User: The target is a bacterial S-adenosylmethionine decarboxylase proenzyme, the precursor of an enzyme in polyamine synthesis. The binder is a nanobody, numbered sequentially.

Target: MSTEITALGRHCLVELYECPRERLDDAELVLAGVREAARRARATLLEERVHRFEPHGVTAIALLAESHISVHTWPEHGYAAVDVFTCGTQTDPVAAGMHLVAVLCARRHELRLVERGTDPHAKRAAS

Starting nanobody: QVQLVESGGGLVQAGGSLRLSCAASGRSLSTYAVGWFRQAPGKERESVAAIVWSSDYTHYADSVKGRFTISRDNSKNTVYLQMNSLKPEDTAVYYCAAGQIYSFDREELYDYWGQGTQVTVSS

Co-folded model of the target and the binder:
Amino acid sequence: MSTEITALGRHCLVELYECPRERLDDAELVLAGVREAARRARATLLEERVHRFEPHGVTAIALLAESHISVHTWPEHGYAAVDVFTCGTQTDPVAAGMHLVAVLCARRHELRLVERGTDPHAKRAAS
Amino acid sequence: QVQLVESGGGLVQAGGSLRLSCAASGRSLSTYAVGWFRQAPGKERESVAAIVWSSDYTHYADSVKGRFTISRDNSKNTVYLQMNSLKPEDTAVYYCAAGQIYSFDREELYDYWGQGTQVTVSS
């Protein structure tokens, strides 16, 4: 089905709850998850960085041609915050977010999609 | 306010097919998930399938995978549930629901609900 989307980008925000600590503290697992999430979003991965915190916690960020993916984990709370921001009509940030839910084995999650770059005064193209 | 109206229910023999429709009105669904739930007599209401309006992502209960397909028509603001290879255990009232915070199978996150449509599968 065709969709007339007026937003410039879509921002998928995911709360991941009750994740196993071992997965949240595994920087290689998180980064691999981010790489696959980019593919599932139909986005092009340009660069990536991952950082391991002491005594625990991981941050991973991917720069995409279409914007970004980020993951921040709190193993001590069993929680991760994921955001996937992509532009264009061909991308699927929800698919990326749901992949990370699976990789991190969240027993509960809450996903919200926010449209970005929506102009409330968008041109009246055809009346 | 989102208003949801289900249609397409009815009586069908086992092995048959039905297509349910959920027509939405009131506002854009572009940031919503829409789900189908069902409740058989004497049972708890359960998730069947869900779709995110602006995504290819779909979710299905294990009991309906391969038999049911959820889809949408953005121009008609309508979600469909194609139910094939129906079994007597699929007999239930089917509800559609919409929400902006989604985990797909958690009914408490859906803010708007239709009144339901009866599906009866005879053996």

Where does it sit?

Advisor: Its three CDR loops cover a target strand around Leu111 and Leu113 and a helix bearing Val94 and Met98, bordered by charged residues. All structures and binding effects here come from computation, with nothing measured.

User: The first mutant changes the binder's Ser54 to Tyr, Tyr57 to Leu and Leu109 to Ile. On the target, Ser54 hydrogen-bonds to Arg10, Tyr57 rests on Val94 and Met98, and Leu109 grazes Glu110. Does this reduce binding?

Advisor: Yes, predicted binding falls, so the start remains the current lead. Tyr54 lies against Arg10 without the hydrogen bond, Leu57 keeps both partners, and Ile109 makes no lasting contact. The lost bond or the lost ring could be responsible.

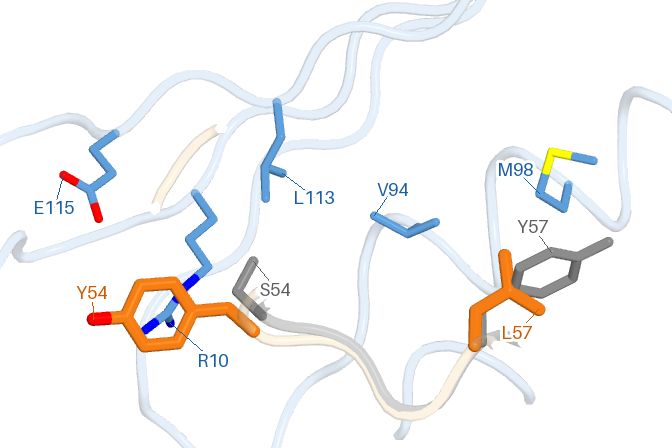
Ser54 to Tyr and Tyr57 to Leu near target Arg10, Val94 and Met98, with old side chains gray, new ones orange and target residues blue. Dashes in these pictures mark polar contacts in a single prediction; some don't hold up in repeat predictions, and the text doesn't count them.

User: Consider Thr31 to Asn, Tyr57 to Ile and Ser103 to Leu. Thr31 touches target Leu113 and Glu115, Tyr57 the helix, and Ser103 just reaches target His109. Do they raise, lower or preserve binding?

Advisor: They lower it sharply in the prediction. The mutant cannot be placed reliably, so contacts offer no explanation.

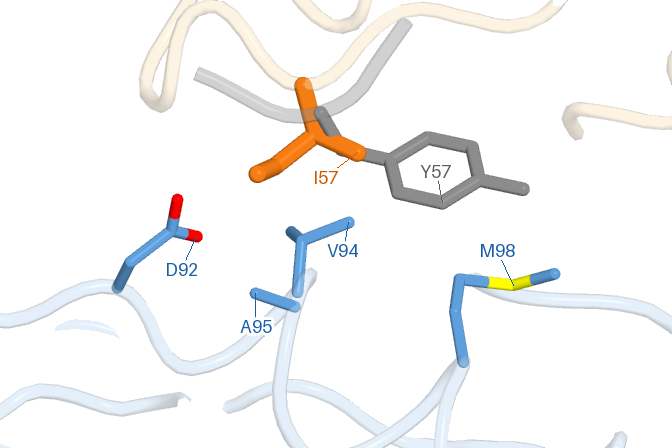
Tyr57 to Ile, overlaid on the earlier pose beside target Val94 and Met98.

User: Take Ser54 to Thr, Tyr102 to Phe and Leu109 to Lys. Ser54 bonds to target Arg10, Tyr102 pairs backbones with target Leu111, and Leu109 skims Glu110. Does the association weaken or strengthen?

Advisor: It is predicted to strengthen, and this becomes the current lead. Thr54 keeps its bond, Phe102 keeps the pairing and adds target His109 and Leu113, and Lys109 forms a salt bridge with Glu110. Charge pairing and extra packing may both help.

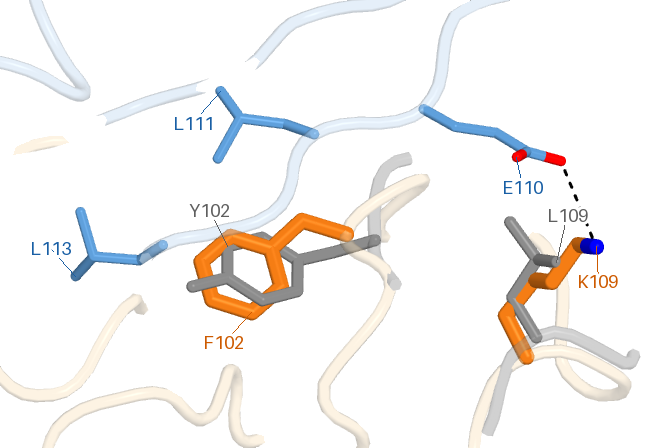
Tyr102 to Phe and Leu109 to Lys with target Glu110, Leu111 and Leu113.

User: Do Val52 to Arg, Ser55 to Gly and Asp56 to Arg reduce binding? Val52 and Ser55 touch target Val94, Ser55 and Asp56 bond to Asp92, and Asp56 pairs with Arg42.

Advisor: Yes, modelled binding drops steeply, and no dependable pose emerges. Plausibly, Arg56 repels Arg42 and Arg52 suits the nonpolar Val94 poorly.

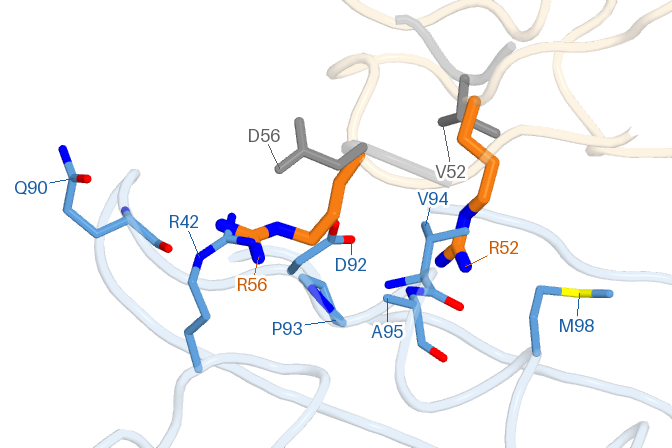
Asp56 to Arg and Val52 to Arg, overlaid on the earlier pose near target Arg42, Asp92 and Val94.

User: Consider Val52 to Phe and Phe104 to Ser. Val52 meets target Val94, while Phe104 covers Met98 and His109. Is binding raised, lowered or preserved?

Advisor: Raised, by prediction, and both substitutions enter the current lead. Phe52 spans target Val94 and Leu111. Ser104 only brushes His109, but Phe102 takes over Met98 while giving up Leu113 and its His109 bond. The rings may fill this hydrophobic patch better, though neither substitution is isolated.

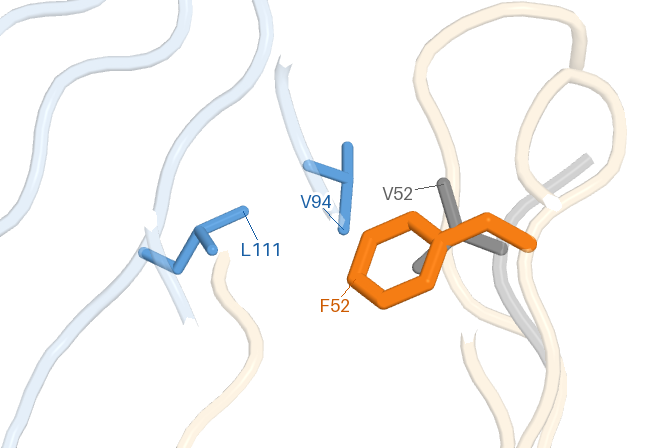
Val52 to Phe with target Val94 and Leu111.

User: Ser30 hydrogen-bonds to target Glu115, and Arg106 lies against target Arg108. Do Ser30 to Asp and Arg106 to Lys weaken or strengthen the association?

Advisor: They weaken it in the model. Asp30 replaces a hydrogen bond with a negative charge beside Glu115, a likely source of repulsion. Lys106 finds no stable partner.

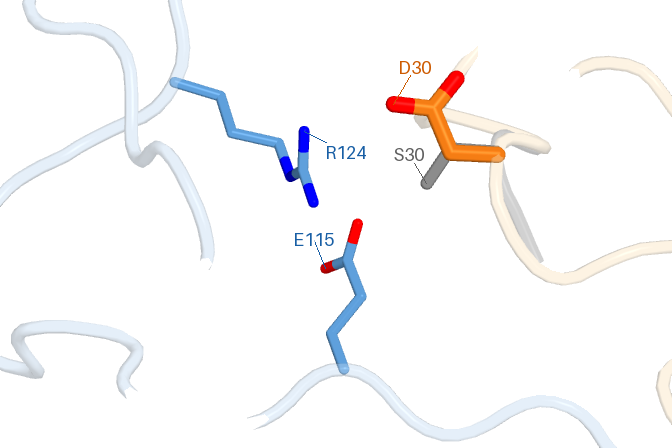
Ser30 to Asp with target Glu115 and Arg124.

User: Do Phe52 to Thr, Asp56 to Ser and Gln100 to His reduce binding? Phe52 covers target Val94 and Leu111, Asp56 holds Arg42 and Asp92, and Gln100 skirts the strand.

Advisor: Yes, heavily, in the prediction. All three new residues make only glancing contact, and the nanobody shifts, bringing its Trp53 onto the strand and pulling Ser30 and Thr31 off. Losing both ring and salt bridge probably loosens CDR2.

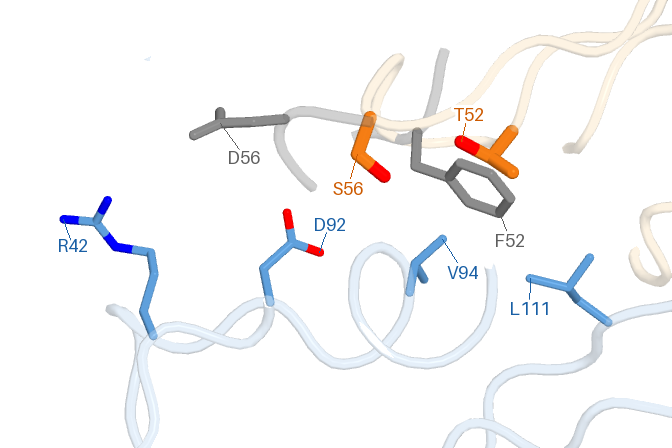
Asp56 to Ser and Phe52 to Thr near target Arg42, Asp92, Val94 and Leu111.

User: Consider Ala33 to Leu, where the alanine has no regular target contact. Does it raise, lower or preserve binding?

Advisor: It raises predicted binding and joins the current lead. Leu33 stays off the target too, yet Phe52 gains target Leu113, Tyr57 gains Ala95, and framework Asn74 bonds to Thr3. The larger side chain may brace neighboring loops.

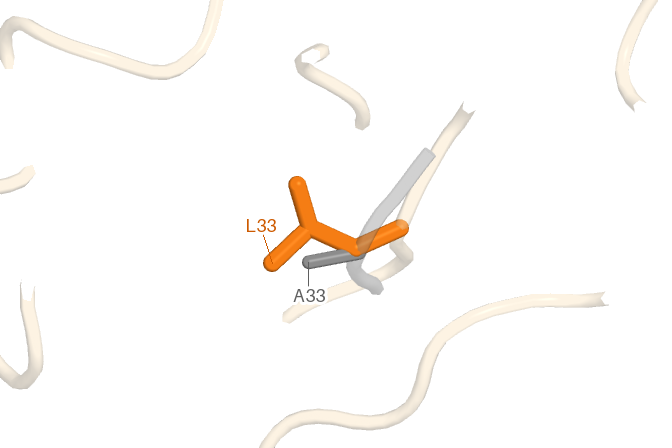
Ala33 to Leu, with no target residue near enough to draw.

User: Tyr57 now sits on target Ala95 and Met98. Does Tyr57 to Lys weaken or strengthen the association?

Advisor: It weakens the computed association greatly. Lys57 touches both residues and Val94, but Phe52 loses target Leu113, and binder Leu29 releases target Ser2 and Thr3. A flexible, charged chain is probably a poor cover for this nonpolar helix face.

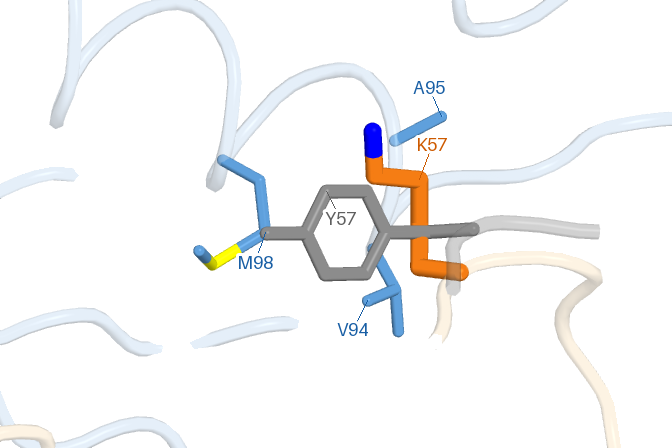
Tyr57 to Lys with target Val94, Ala95 and Met98.

User: Do Tyr57 to Leu and Lys109 to Tyr, at the contacts with the target's helix and Glu110, reduce binding?

Advisor: Yes, the predicted loss is large. Leu57 reaches Val94 and Met98 but misses Ala95, and Tyr109 trades the salt bridge for a hydrogen bond and packing. The same Leu29 and Phe52 contacts vanish. Hydrophobicity alone may not suffice at 57, although the lost charge could also matter.

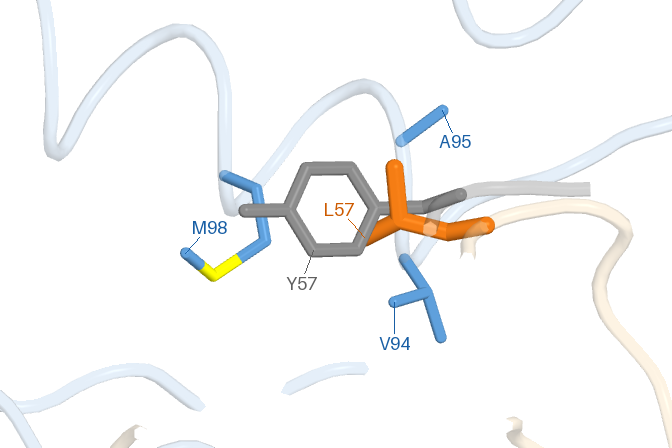
Tyr57 to Leu with target Val94, Ala95 and Met98.

User: Consider Thr54 to Gly and Phe102 to Tyr. Thr54 touches target Ile5 and bonds to Arg10, while Phe102 meets Met98, His109 and Leu111. Is binding raised, lowered or preserved?

Advisor: Lowered substantially, the model suggests. Tyr102 keeps those contacts and Gly54 keeps the backbone bond, but Ile5 is lost, along with the same Leu29 and Phe52 contacts. Glycine may loosen the loop, or the added hydroxyl may fit poorly.

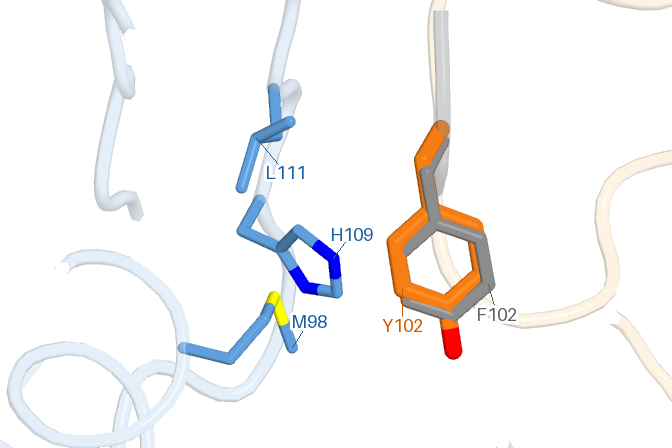
Phe102 to Tyr with target Met98, His109 and Leu111.

User: Ser103 now hydrogen-bonds to the backbone of target His109. Does Ser103 to Ile weaken or strengthen the association?

Advisor: It is expected to weaken it. Ile103 leans on target Glu110, and binder Ile101 loses its contact there. Without a hydroxyl the bond goes, and the extra bulk may crowd the loop.

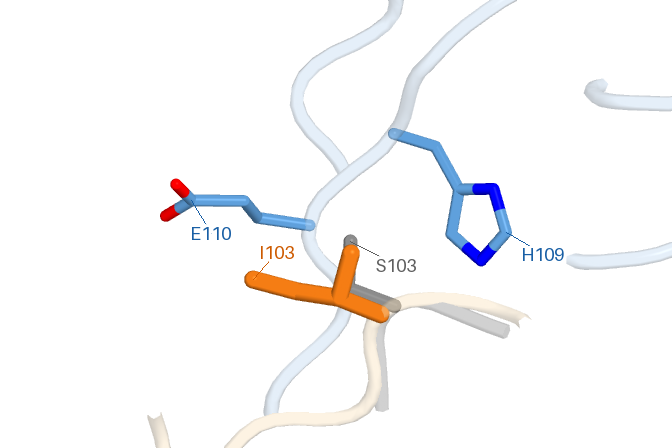
Ser103 to Ile with target His109 and Glu110.

User: Arg106 sits near the like-charged target Arg108. Does Arg106 to Ser reduce binding?

Advisor: No, predicted binding roughly holds, and the current lead stays. Ser106 has no persistent contact, so this position seems to contribute little either way.

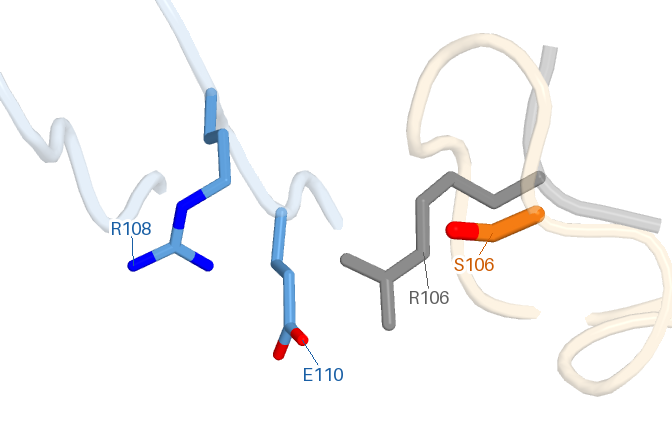
Arg106 to Ser with target Arg108 and Glu110.

User: Consider Tyr57 to Asn, over target Ala95 and Met98. Does it raise, lower or preserve binding?

Advisor: It lowers modelled binding markedly. Asn57 touches only Val94, and Phe52 slips off Leu113. Together with the other replacements, this suggests the helix favors a broad aromatic ring.

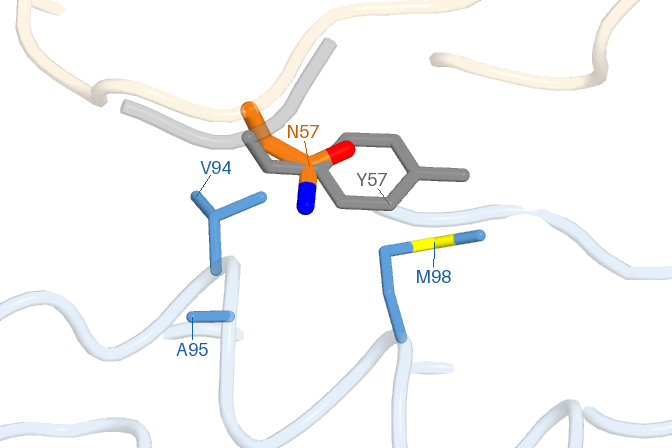
Tyr57 to Asn with target Val94, Ala95 and Met98.

User: Take Ile101 to Leu, Ser103 to Thr and Lys109 to Ser. Ile101 rests on target Glu110 and Arg112, Ser103 bonds to His109, and Lys109 pairs with Glu110. Does the association weaken or strengthen?

Advisor: It weakens in the prediction. Leu101 keeps both partners, Thr103 moves onto Glu110 and loses the bond despite its hydroxyl, and Ser109 disengages. The two missing polar links are the likeliest cost.

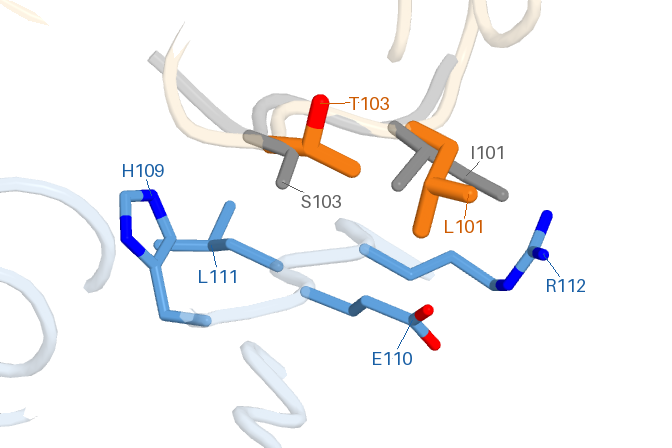
Ile101 to Leu and Ser103 to Thr along target His109 to Arg112.

User: Gly26 bonds through its backbone to target Ser2, and Ser55 contacts Asp92 and Val94. Do Gly26 to Ala and Ser55 to Asn reduce binding?

Advisor: Yes, computed binding falls a long way. Asn55 keeps its contacts and adds a bond to Val94's backbone, but Ala26, Leu29 and Trp53 all let go of the target's N-terminus. That loss may outweigh the gain.

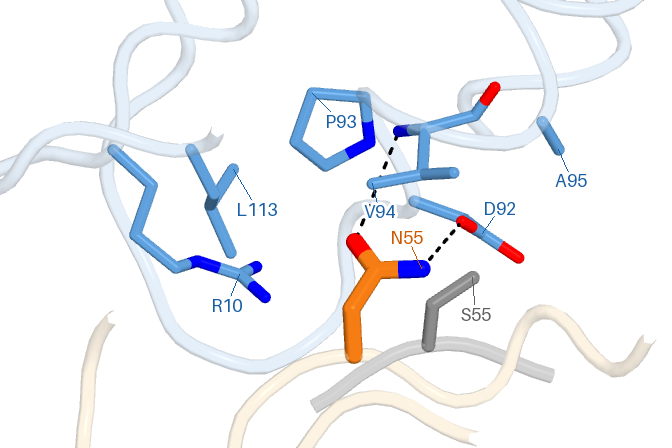
Ser55 to Asn near target Asp92 and Val94.

User: Consider Ser30 to Trp, Phe52 to Met and Arg106 to Lys. Ser30 bonds to target Glu115, Phe52 covers Val94, Leu111 and Leu113, and Arg106 neighbors Arg108. Is binding raised, lowered or preserved?

Advisor: Lowered severely, by prediction. Trp30 still bonds to Glu115 and adds Arg10 and Leu113, while Lys106 is unengaged. Met52 misses Leu111, Tyr57 loses Ala95, and Phe102 loses Met98. New packing at the edge apparently cannot repay a disturbed center.

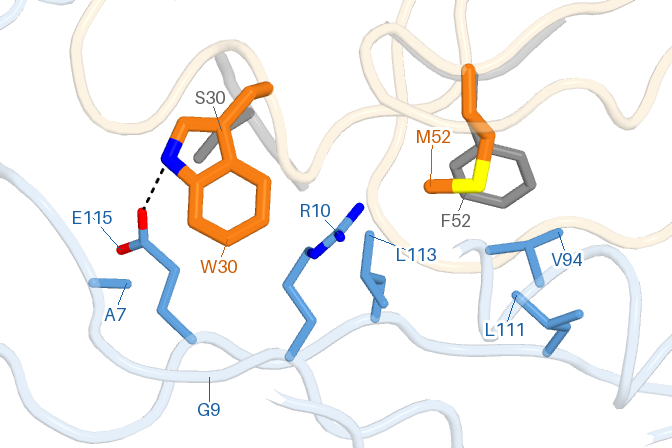
Ser30 to Trp and Phe52 to Met near target Arg10, Val94, Leu111, Leu113 and Glu115.

User: Leu29 holds target Ser2 and Thr3, and Thr31 touches Leu113 and Glu115. Do Leu29 to Arg and Thr31 to Ser weaken or strengthen the association?

Advisor: They weaken the predicted association. Arg29 merely grazes Glu115, Ser31 loses contact, and the pose shifts, breaking Ser30's hydrogen bond. The original side chains probably help seat CDR1.

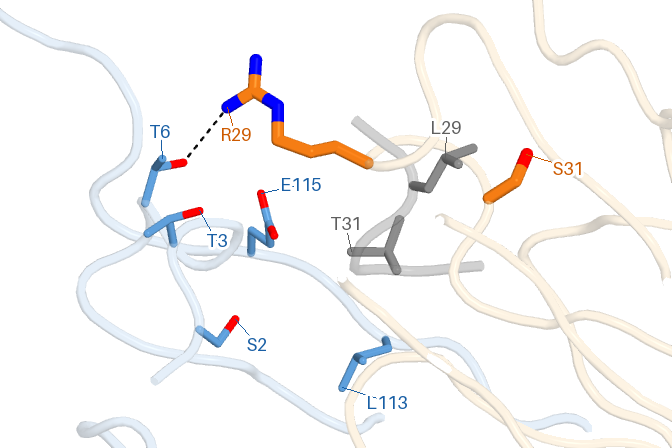
Leu29 to Arg and Thr31 to Ser near target Ser2, Thr3, Leu113 and Glu115.

User: Which design comes out best overall?

Advisor: The one carrying Ala33 to Leu, Val52 to Phe, Ser54 to Thr, Tyr102 to Phe, Phe104 to Ser and Leu109 to Lys. It is predicted to bind far better than the start, with a confidently modelled interface.

Final nanobody: QVQLVESGGGLVQAGGSLRLSCAASGRSLSTYLVGWFRQAPGKERESVAAIFWTSDYTHYADSVKGRFTISRDNSKNTVYLQMNSLKPEDTAVYYCAAGQIFSSDREEKYDYWGQGTQVTVSS

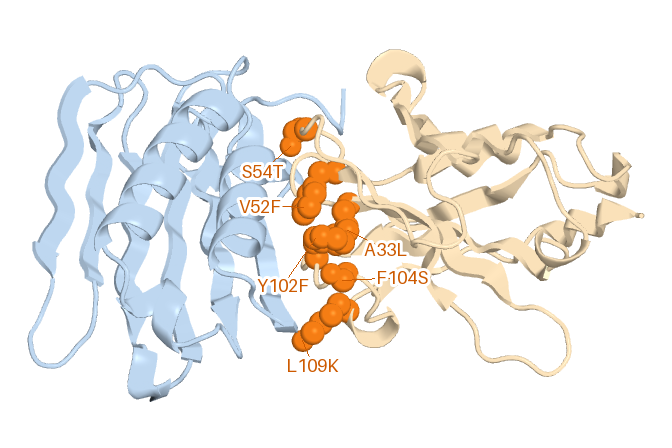
The final complex, with the target pale blue, the binder pale orange and changed side chains as orange spheres.

User: What does this target want from a binder?

Advisor: The predictions favor aromatic cover for its hydrophobic patch: binder Phe52 on Val94, Leu111 and Leu113, Tyr57 on Ala95 and Met98, and Phe102 on Met98, with Leu33 helping indirectly. Around that, they favor complementary charges, Asp56 for target Arg42 and Lys109 for Glu110, and small hydrogen-bonding residues at binder positions 30, 54, 55 and 103. Gly26 and Leu29 hold the target's N-terminus, while position 106 tolerates serine.

They disfavor losing the ring at 57 or adding bulk at 103. Less certainly, since these substitutions come in groups, they disfavor shrinking 52 or placing like charges opposite target Arg42 and Glu115.